Client: A phenylalanine on an exposed strand, next to a largely hydrophobic helix face, marks this site on the Pcc1-like subunit of the KEOPS complex from Methanococcales.

The target is: MNSFELKISFDSEEEAEIIYKAILLEHKSSQIRSSATMEIHKNIITINVKAEDLSILKASIYSYLRWIGVAKNTYEICKS

The starting minibinder, 72 residues long, is: GKKKKKVLKVTVDDEDEDEEAVAEAYEALEALIEEEEEEEDGIEIEVRMSGNAKAQLAIIDALYIYFSRLIQ

How do they meet?

Consultant: The binder's second strand pairs with the target's strand from Ser3 to Ser9, while its C-terminal stretch covers that phenylalanine, Phe4, and the helix. All structures and outcomes here come from computation, not experiment. Substitutions are made in the parent, the best binder so far, and three-letter residues belong to the target unless I say otherwise.

Client: The first round is K6R, D41R and I60M. The lysine has no stable contact, the aspartate grazes Asp11, and the isoleucine rests against Phe4, Lys58, Ile61 and Tyr62.

Consultant: Computed binding goes down. The pose shifts and the methionine holds no lasting contact, so it may fit this patch less well than branched isoleucine.

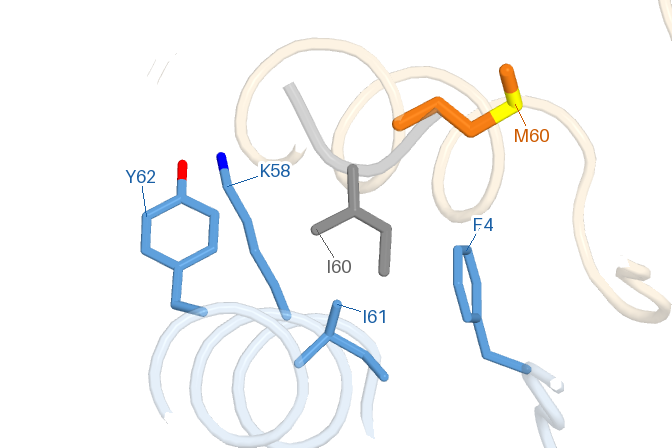
I60M near Phe4, Lys58, Ile61 and Tyr62, with the old side chain gray, the new one orange and target residues blue. Only one of the repeated predictions is pictured each time, with dashes for its possible hydrogen bonds; the text counts only contacts that most of the models share.

Client: What about V47Y, R48Q and L57Q? The valine touches Phe4, the arginine's backbone pairs with Glu5, and the leucine meets Lys58.

Consultant: Predicted affinity is far lower, and no reliable pose emerges. Tyrosine may crowd Phe4, while glutamine gives up a hydrophobic contact.

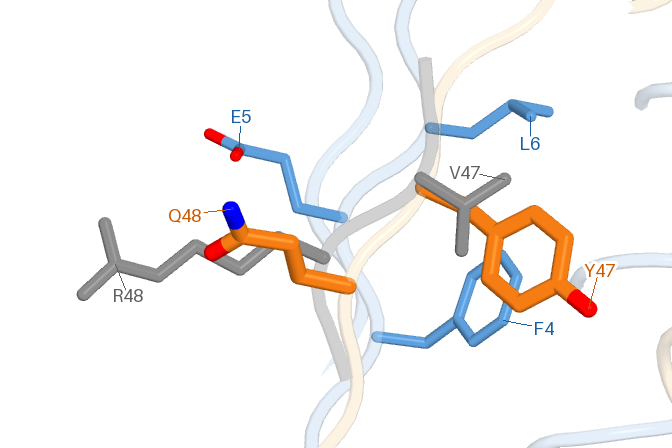
V47Y and R48Q beside Phe4, Glu5 and Leu6.

Client: Next come D41S, N52A and I59Y. The aspartate skims Asp11, the asparagine has no regular partner, and the isoleucine lies on Phe4.

Consultant: They lower predicted affinity. The tyrosine makes no stable contact, binder Ile60 also leaves Phe4, and the salt bridge to Lys58 breaks. Uncovering Phe4 is a plausible cause.

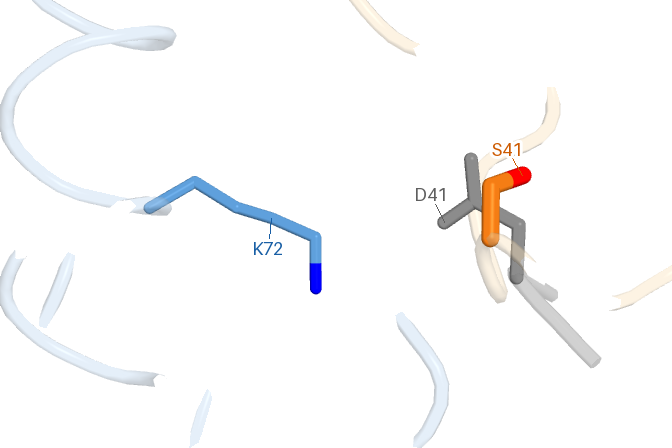
D41S with Lys72.

Client: And I45L, S50P and I71A? Position 45 brushes Leu6 and Lys7, the serine hydrogen-bonds to Ser3, and position 71 contacts Gly69, Val70 and Asn73.

Consultant: Computed binding drops sharply, with no dependable placement. I suspect proline, which lacks the backbone NH used in strand pairing, though it isn't tested alone.

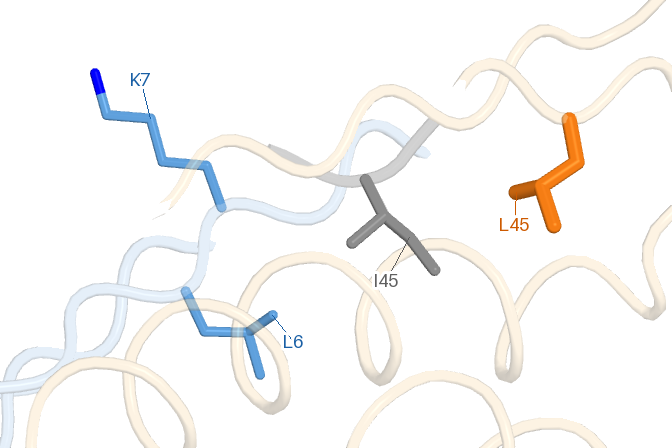
I45L near Leu6 and Lys7, overlaid on the parent's pose.

Client: Suppose I71A comes with I43L and E44D instead. The isoleucine at 43 leans on Lys72, and the glutamate's backbone pairs with Ser9.

Consultant: Predicted affinity is higher, and this becomes the parent. The leucine reaches Ile8 and Phe10 as well as Lys72, the aspartate keeps the pairing, and the alanine retains Gly69 and Val70. Binder Glu46 also settles against Lys7. Closer packing along the strand may help, but no single substitution can take the credit.

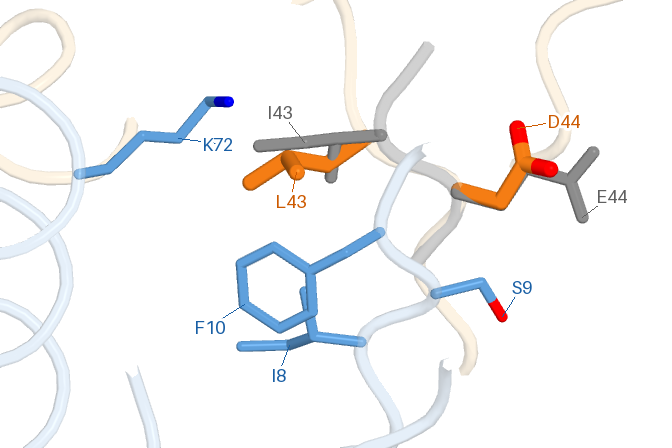
I43L and E44D among Ile8, Ser9, Phe10 and Lys72.

Client: How do Q56N, D61F and L63A fare? The glutamine bonds to Ser3's backbone and touches Phe4. The aspartate forms a salt bridge with Lys58 and a hydrogen bond with Tyr62, and the leucine covers Phe4, Leu6 and Leu65.

Consultant: Computed binding goes far down, leaving the pose uncertain. Phenylalanine cannot replace those polar bonds, and alanine probably leaves a hydrophobic gap.

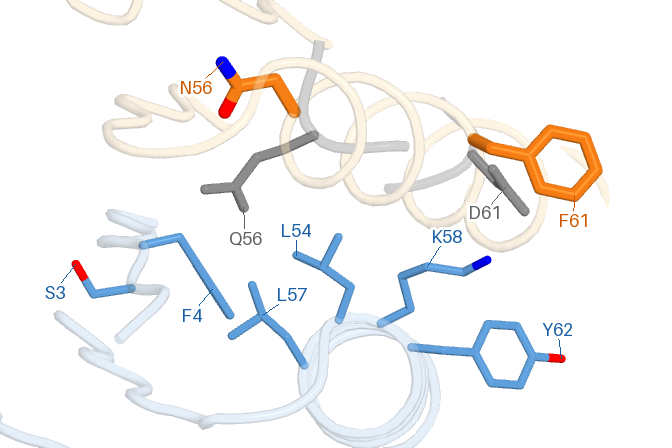
Q56N and D61F with Ser3, Phe4, Lys58 and Tyr62.

Client: Take Q56L, F67A and L70Y. The glutamine sits at Ser3 and Phe4, the phenylalanine spans Ile8, Leu65, Ile68 and Gly69, and the leucine just reaches the helix around Lys72.

Consultant: The result is much lower predicted affinity. The new leucine finds Leu54 and Leu57, and the tyrosine finds Lys72, but the alanine hardly reaches Leu65 and Gly69. Losing the ring between strand and helix likely outweighs those additions.

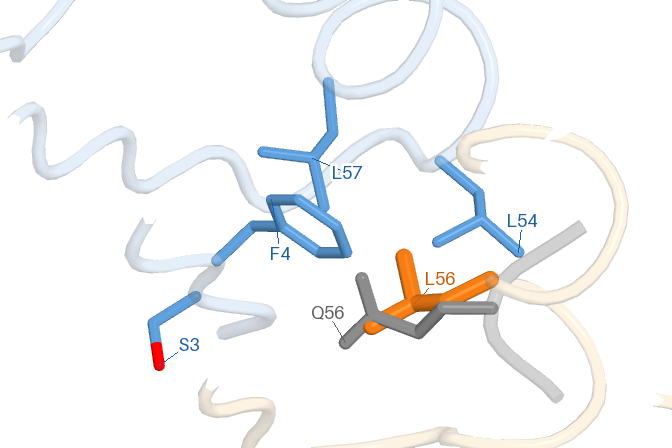
Q56L with Ser3, Phe4, Leu54 and Leu57.

Client: What of L63E, Y64L and F67L? All three original side chains meet Leu65, and the tyrosine also lies against Tyr62.

Consultant: Computed binding falls steeply, and the binder cannot be placed with confidence. A charge on this hydrophobic surface, plus the removal of two rings, probably undoes the packing.

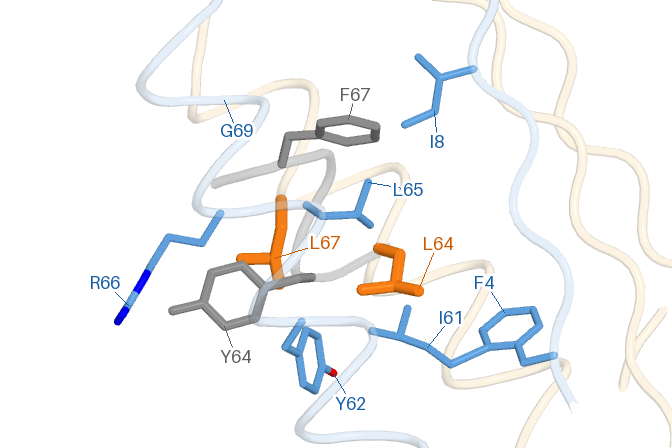
Y64L and F67L facing Ile8, Tyr62, Leu65 and Gly69.

Client: Now L43M, I45V and I60S. The leucine contacts Ile8, Phe10 and Lys72, position 45 grazes the strand, and position 60 covers Phe4, Lys58, Ile61 and Tyr62.

Consultant: Predicted affinity is far lower. Methionine and valine roughly preserve their contacts, but serine only brushes Phe4, and the Lys58 salt bridge disappears. A small polar residue seems poorly suited to position 60.

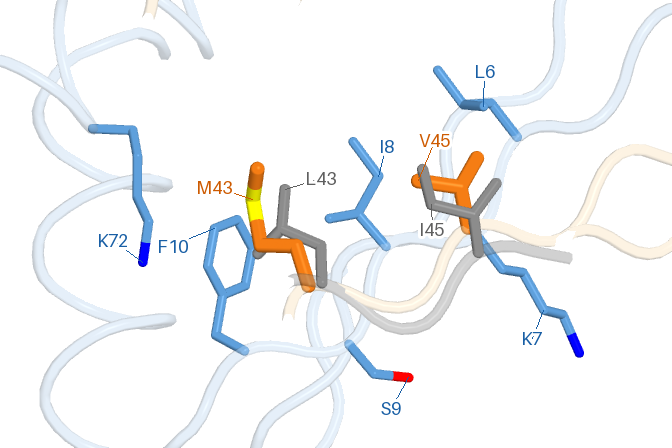
L43M and I45V near Leu6, Lys7, Ile8, Phe10 and Lys72.

Client: In the round with G1H, L8V and M49V, only the methionine starts with a stable contact, on Phe4. What happens?

Consultant: Computed binding goes down a long way. The valine at 49 still touches Phe4, although binder Ile59 no longer does. The contacts don't explain so large a loss.

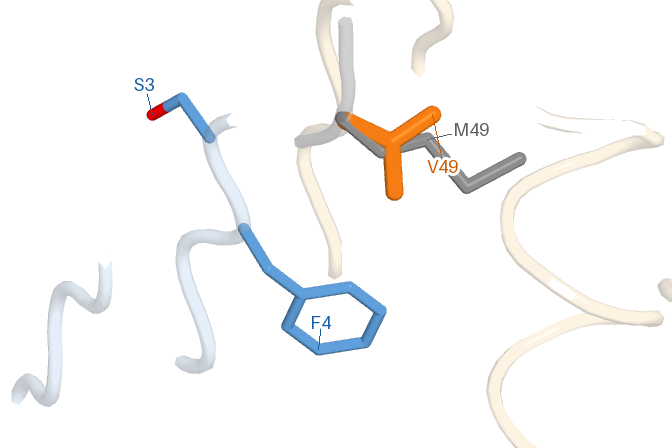
M49V beside Ser3 and Phe4.

Client: And D44G, E46N and L63Q? The acidic residues pair through their backbones with Ser9 and Lys7, and the leucine sits on Phe4, Leu6 and Leu65.

Consultant: Predicted affinity ends up much lower, without a trustworthy pose. Glycine may loosen the strand, and glutamine brings a polar group to a hydrophobic spot.

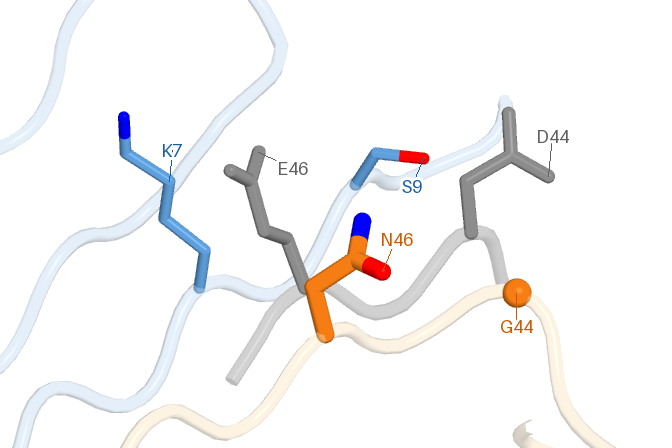
E46N and D44G opposite Lys7 and Ser9.

Client: Consider M49E, L63V and F67Y. The methionine and leucine share Phe4, while the phenylalanine bridges Ile8 and the helix.

Consultant: There is a large fall in computed binding, and no convincing pose. A carboxylate beside Phe4 could be responsible, as could the shorter valine or the cost of burying tyrosine's hydroxyl.

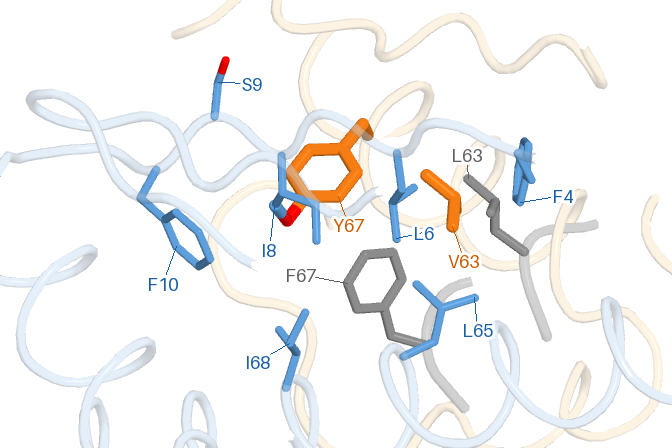
L63V and F67Y with Phe4, Leu6, Ile8, Leu65 and Ile68.

Client: I45E, R48A and M49K all lie in the pairing strand. The original residues skim Leu6 and Lys7, pair with Glu5, and touch Phe4, respectively.

Consultant: Predicted affinity is far lower, with the pose unresolved. Positions 45 and 49 probably face the hydrophobic side of the sheet, where charges would be costly to bury.

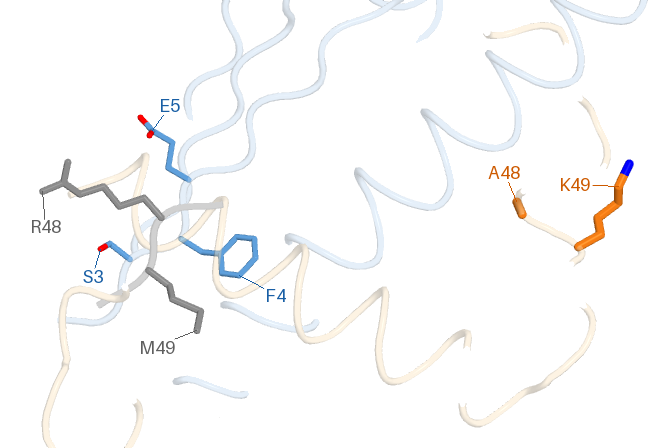
R48A and M49K near Ser3, Phe4 and Glu5, overlaid on the parent's pose.

Client: What do L43P, D44L and A53L do? The leucine meets Ile8, Phe10 and Lys72, the aspartate pairs with Ser9, and the alanine touches Leu54.

Consultant: Computed binding is about unchanged, so the parent stays. Proline only grazes Ile8 and Ser9, while the new leucines keep the Ser9 pairing and the Leu54 contact. Either packing at 43 is dispensable or the other substitutions compensate.

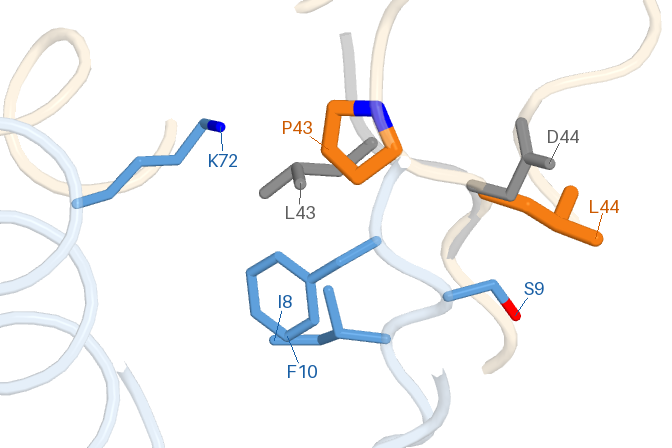
L43P and D44L by Ile8, Ser9, Phe10 and Lys72.

Client: Then D41R, I45L and Q56L. The aspartate lies near Asp11 and Glu76, the isoleucine brushes Leu6 and Lys7, and the glutamine contacts Ser3 and Phe4.

Consultant: Computed binding goes up, and all three pass into the new parent. Binder Leu45 rests on Ile8, binder Leu56 meets Asn2 and Leu57, and binder Lys6 gains a salt bridge to Asp11. The arginine has no stable partner, but replacing aspartate removes a negative charge near two others. That relief and the new packing may both contribute.

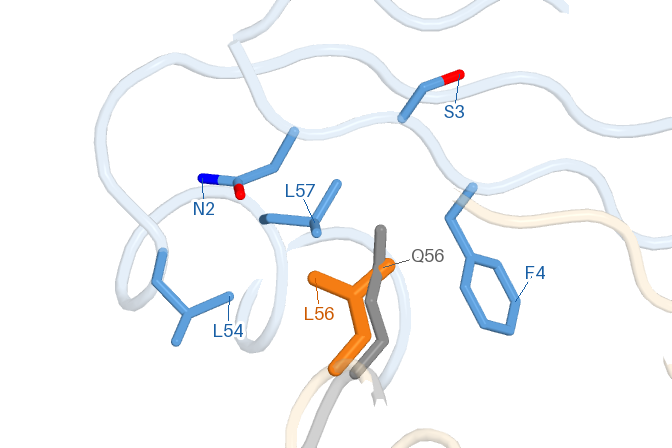
Q56L among Asn2, Ser3, Phe4, Leu54 and Leu57.

Client: How about L45E, E46M and L57F? Position 45 now touches Ile8, the glutamate pairs with Lys7, and the binder's leucine at 57 contacts Leu54 and Lys58.

Consultant: They give far lower predicted affinity and no reliable pose. Glutamate again seems a poor match at 45, beside hydrophobic Ile8, though the other changes may add to the loss.

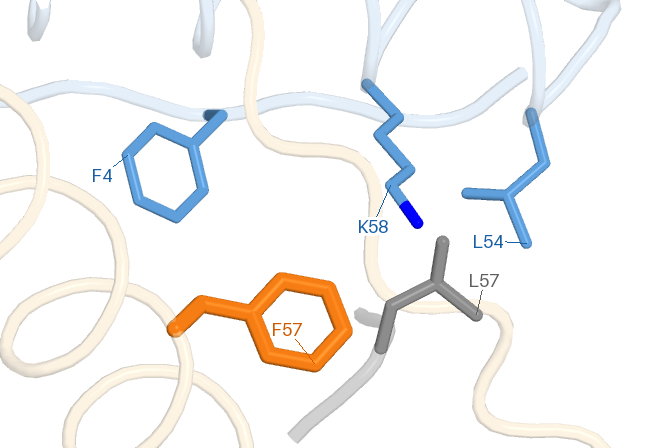
L57F near Phe4, Leu54 and Lys58, overlaid on the parent's pose.

Client: Next are E15P, G51N and I60M. The glutamate has no lasting contact, the glycine skims Met1 and Asn2, and the isoleucine covers Phe4, Ile61 and Tyr62.

Consultant: Predicted affinity is lower. The asparagine hydrogen-bonds to Asn2, and the methionine meets Phe4, Leu57, Lys58 and Ile61 but loses Tyr62. New contacts apparently need not mean a better fit.

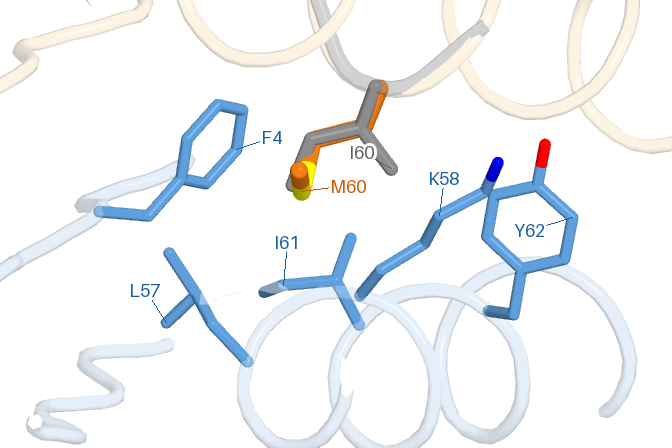
I60M with Phe4, Leu57, Lys58, Ile61 and Tyr62.

Client: What if G51N and I60M, replacing those same residues, come with A53E? That alanine touches Leu54.

Consultant: Computed binding goes down here too. The glutamate keeps Leu54, the asparagine bonds to Asn2, and the methionine again misses Tyr62. Every round containing I60M loses ground, which suggests isoleucine's shape matters, although that substitution never appears alone.

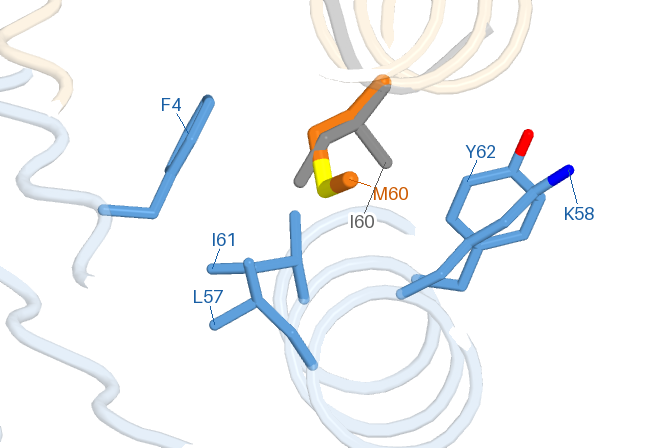
I60M surrounded by Phe4, Leu57, Lys58, Ile61 and Tyr62.

Client: Which design is best overall?

Consultant: The one carrying I43L, E44D and I71A together with D41R, I45L and Q56L. Its predicted affinity is far higher than the starting design's, and its interface is modelled with confidence.

Its sequence is: GKKKKKVLKVTVDDEDEDEEAVAEAYEALEALIEEEEEEERGLDLEVRMSGNAKALLAIIDALYIYFSRLAQ

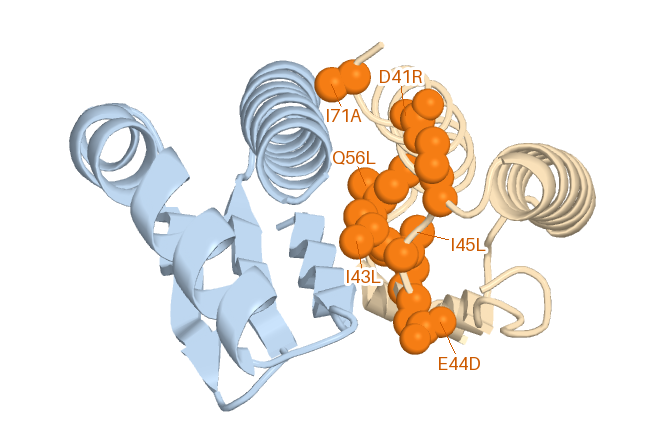
The final complex, with the target pale blue, the binder pale orange and side chains that differ from the start as orange spheres.

Client: So what does this target want from a binder?

Consultant: The predictions favor a paired strand with hydrophobic packing alongside it. Binder positions 44, 46, 48 and 50 make backbone bonds to Ser9, Lys7, Glu5 and Ser3. Nonpolar side chains accompany them, with leucines at 43 and 45 against Ile8, and valine at 47 and methionine at 49 against Phe4.

Over the helix, they favor leucines at binder positions 56, 57 and 63, isoleucine at 60, and aromatic rings at 64 and 67, while alanine suffices at 71. Charges suit places with a partner, as with binder Asp61 at Lys58 and binder Lys6 at Asp11.

They disfavor charged or polar side chains at 45, 49, 60 and 63, methionine at 60, smaller residues at 63 or 67, and proline at 50. Because the substitutions come in groups, each of these preferences remains an inference.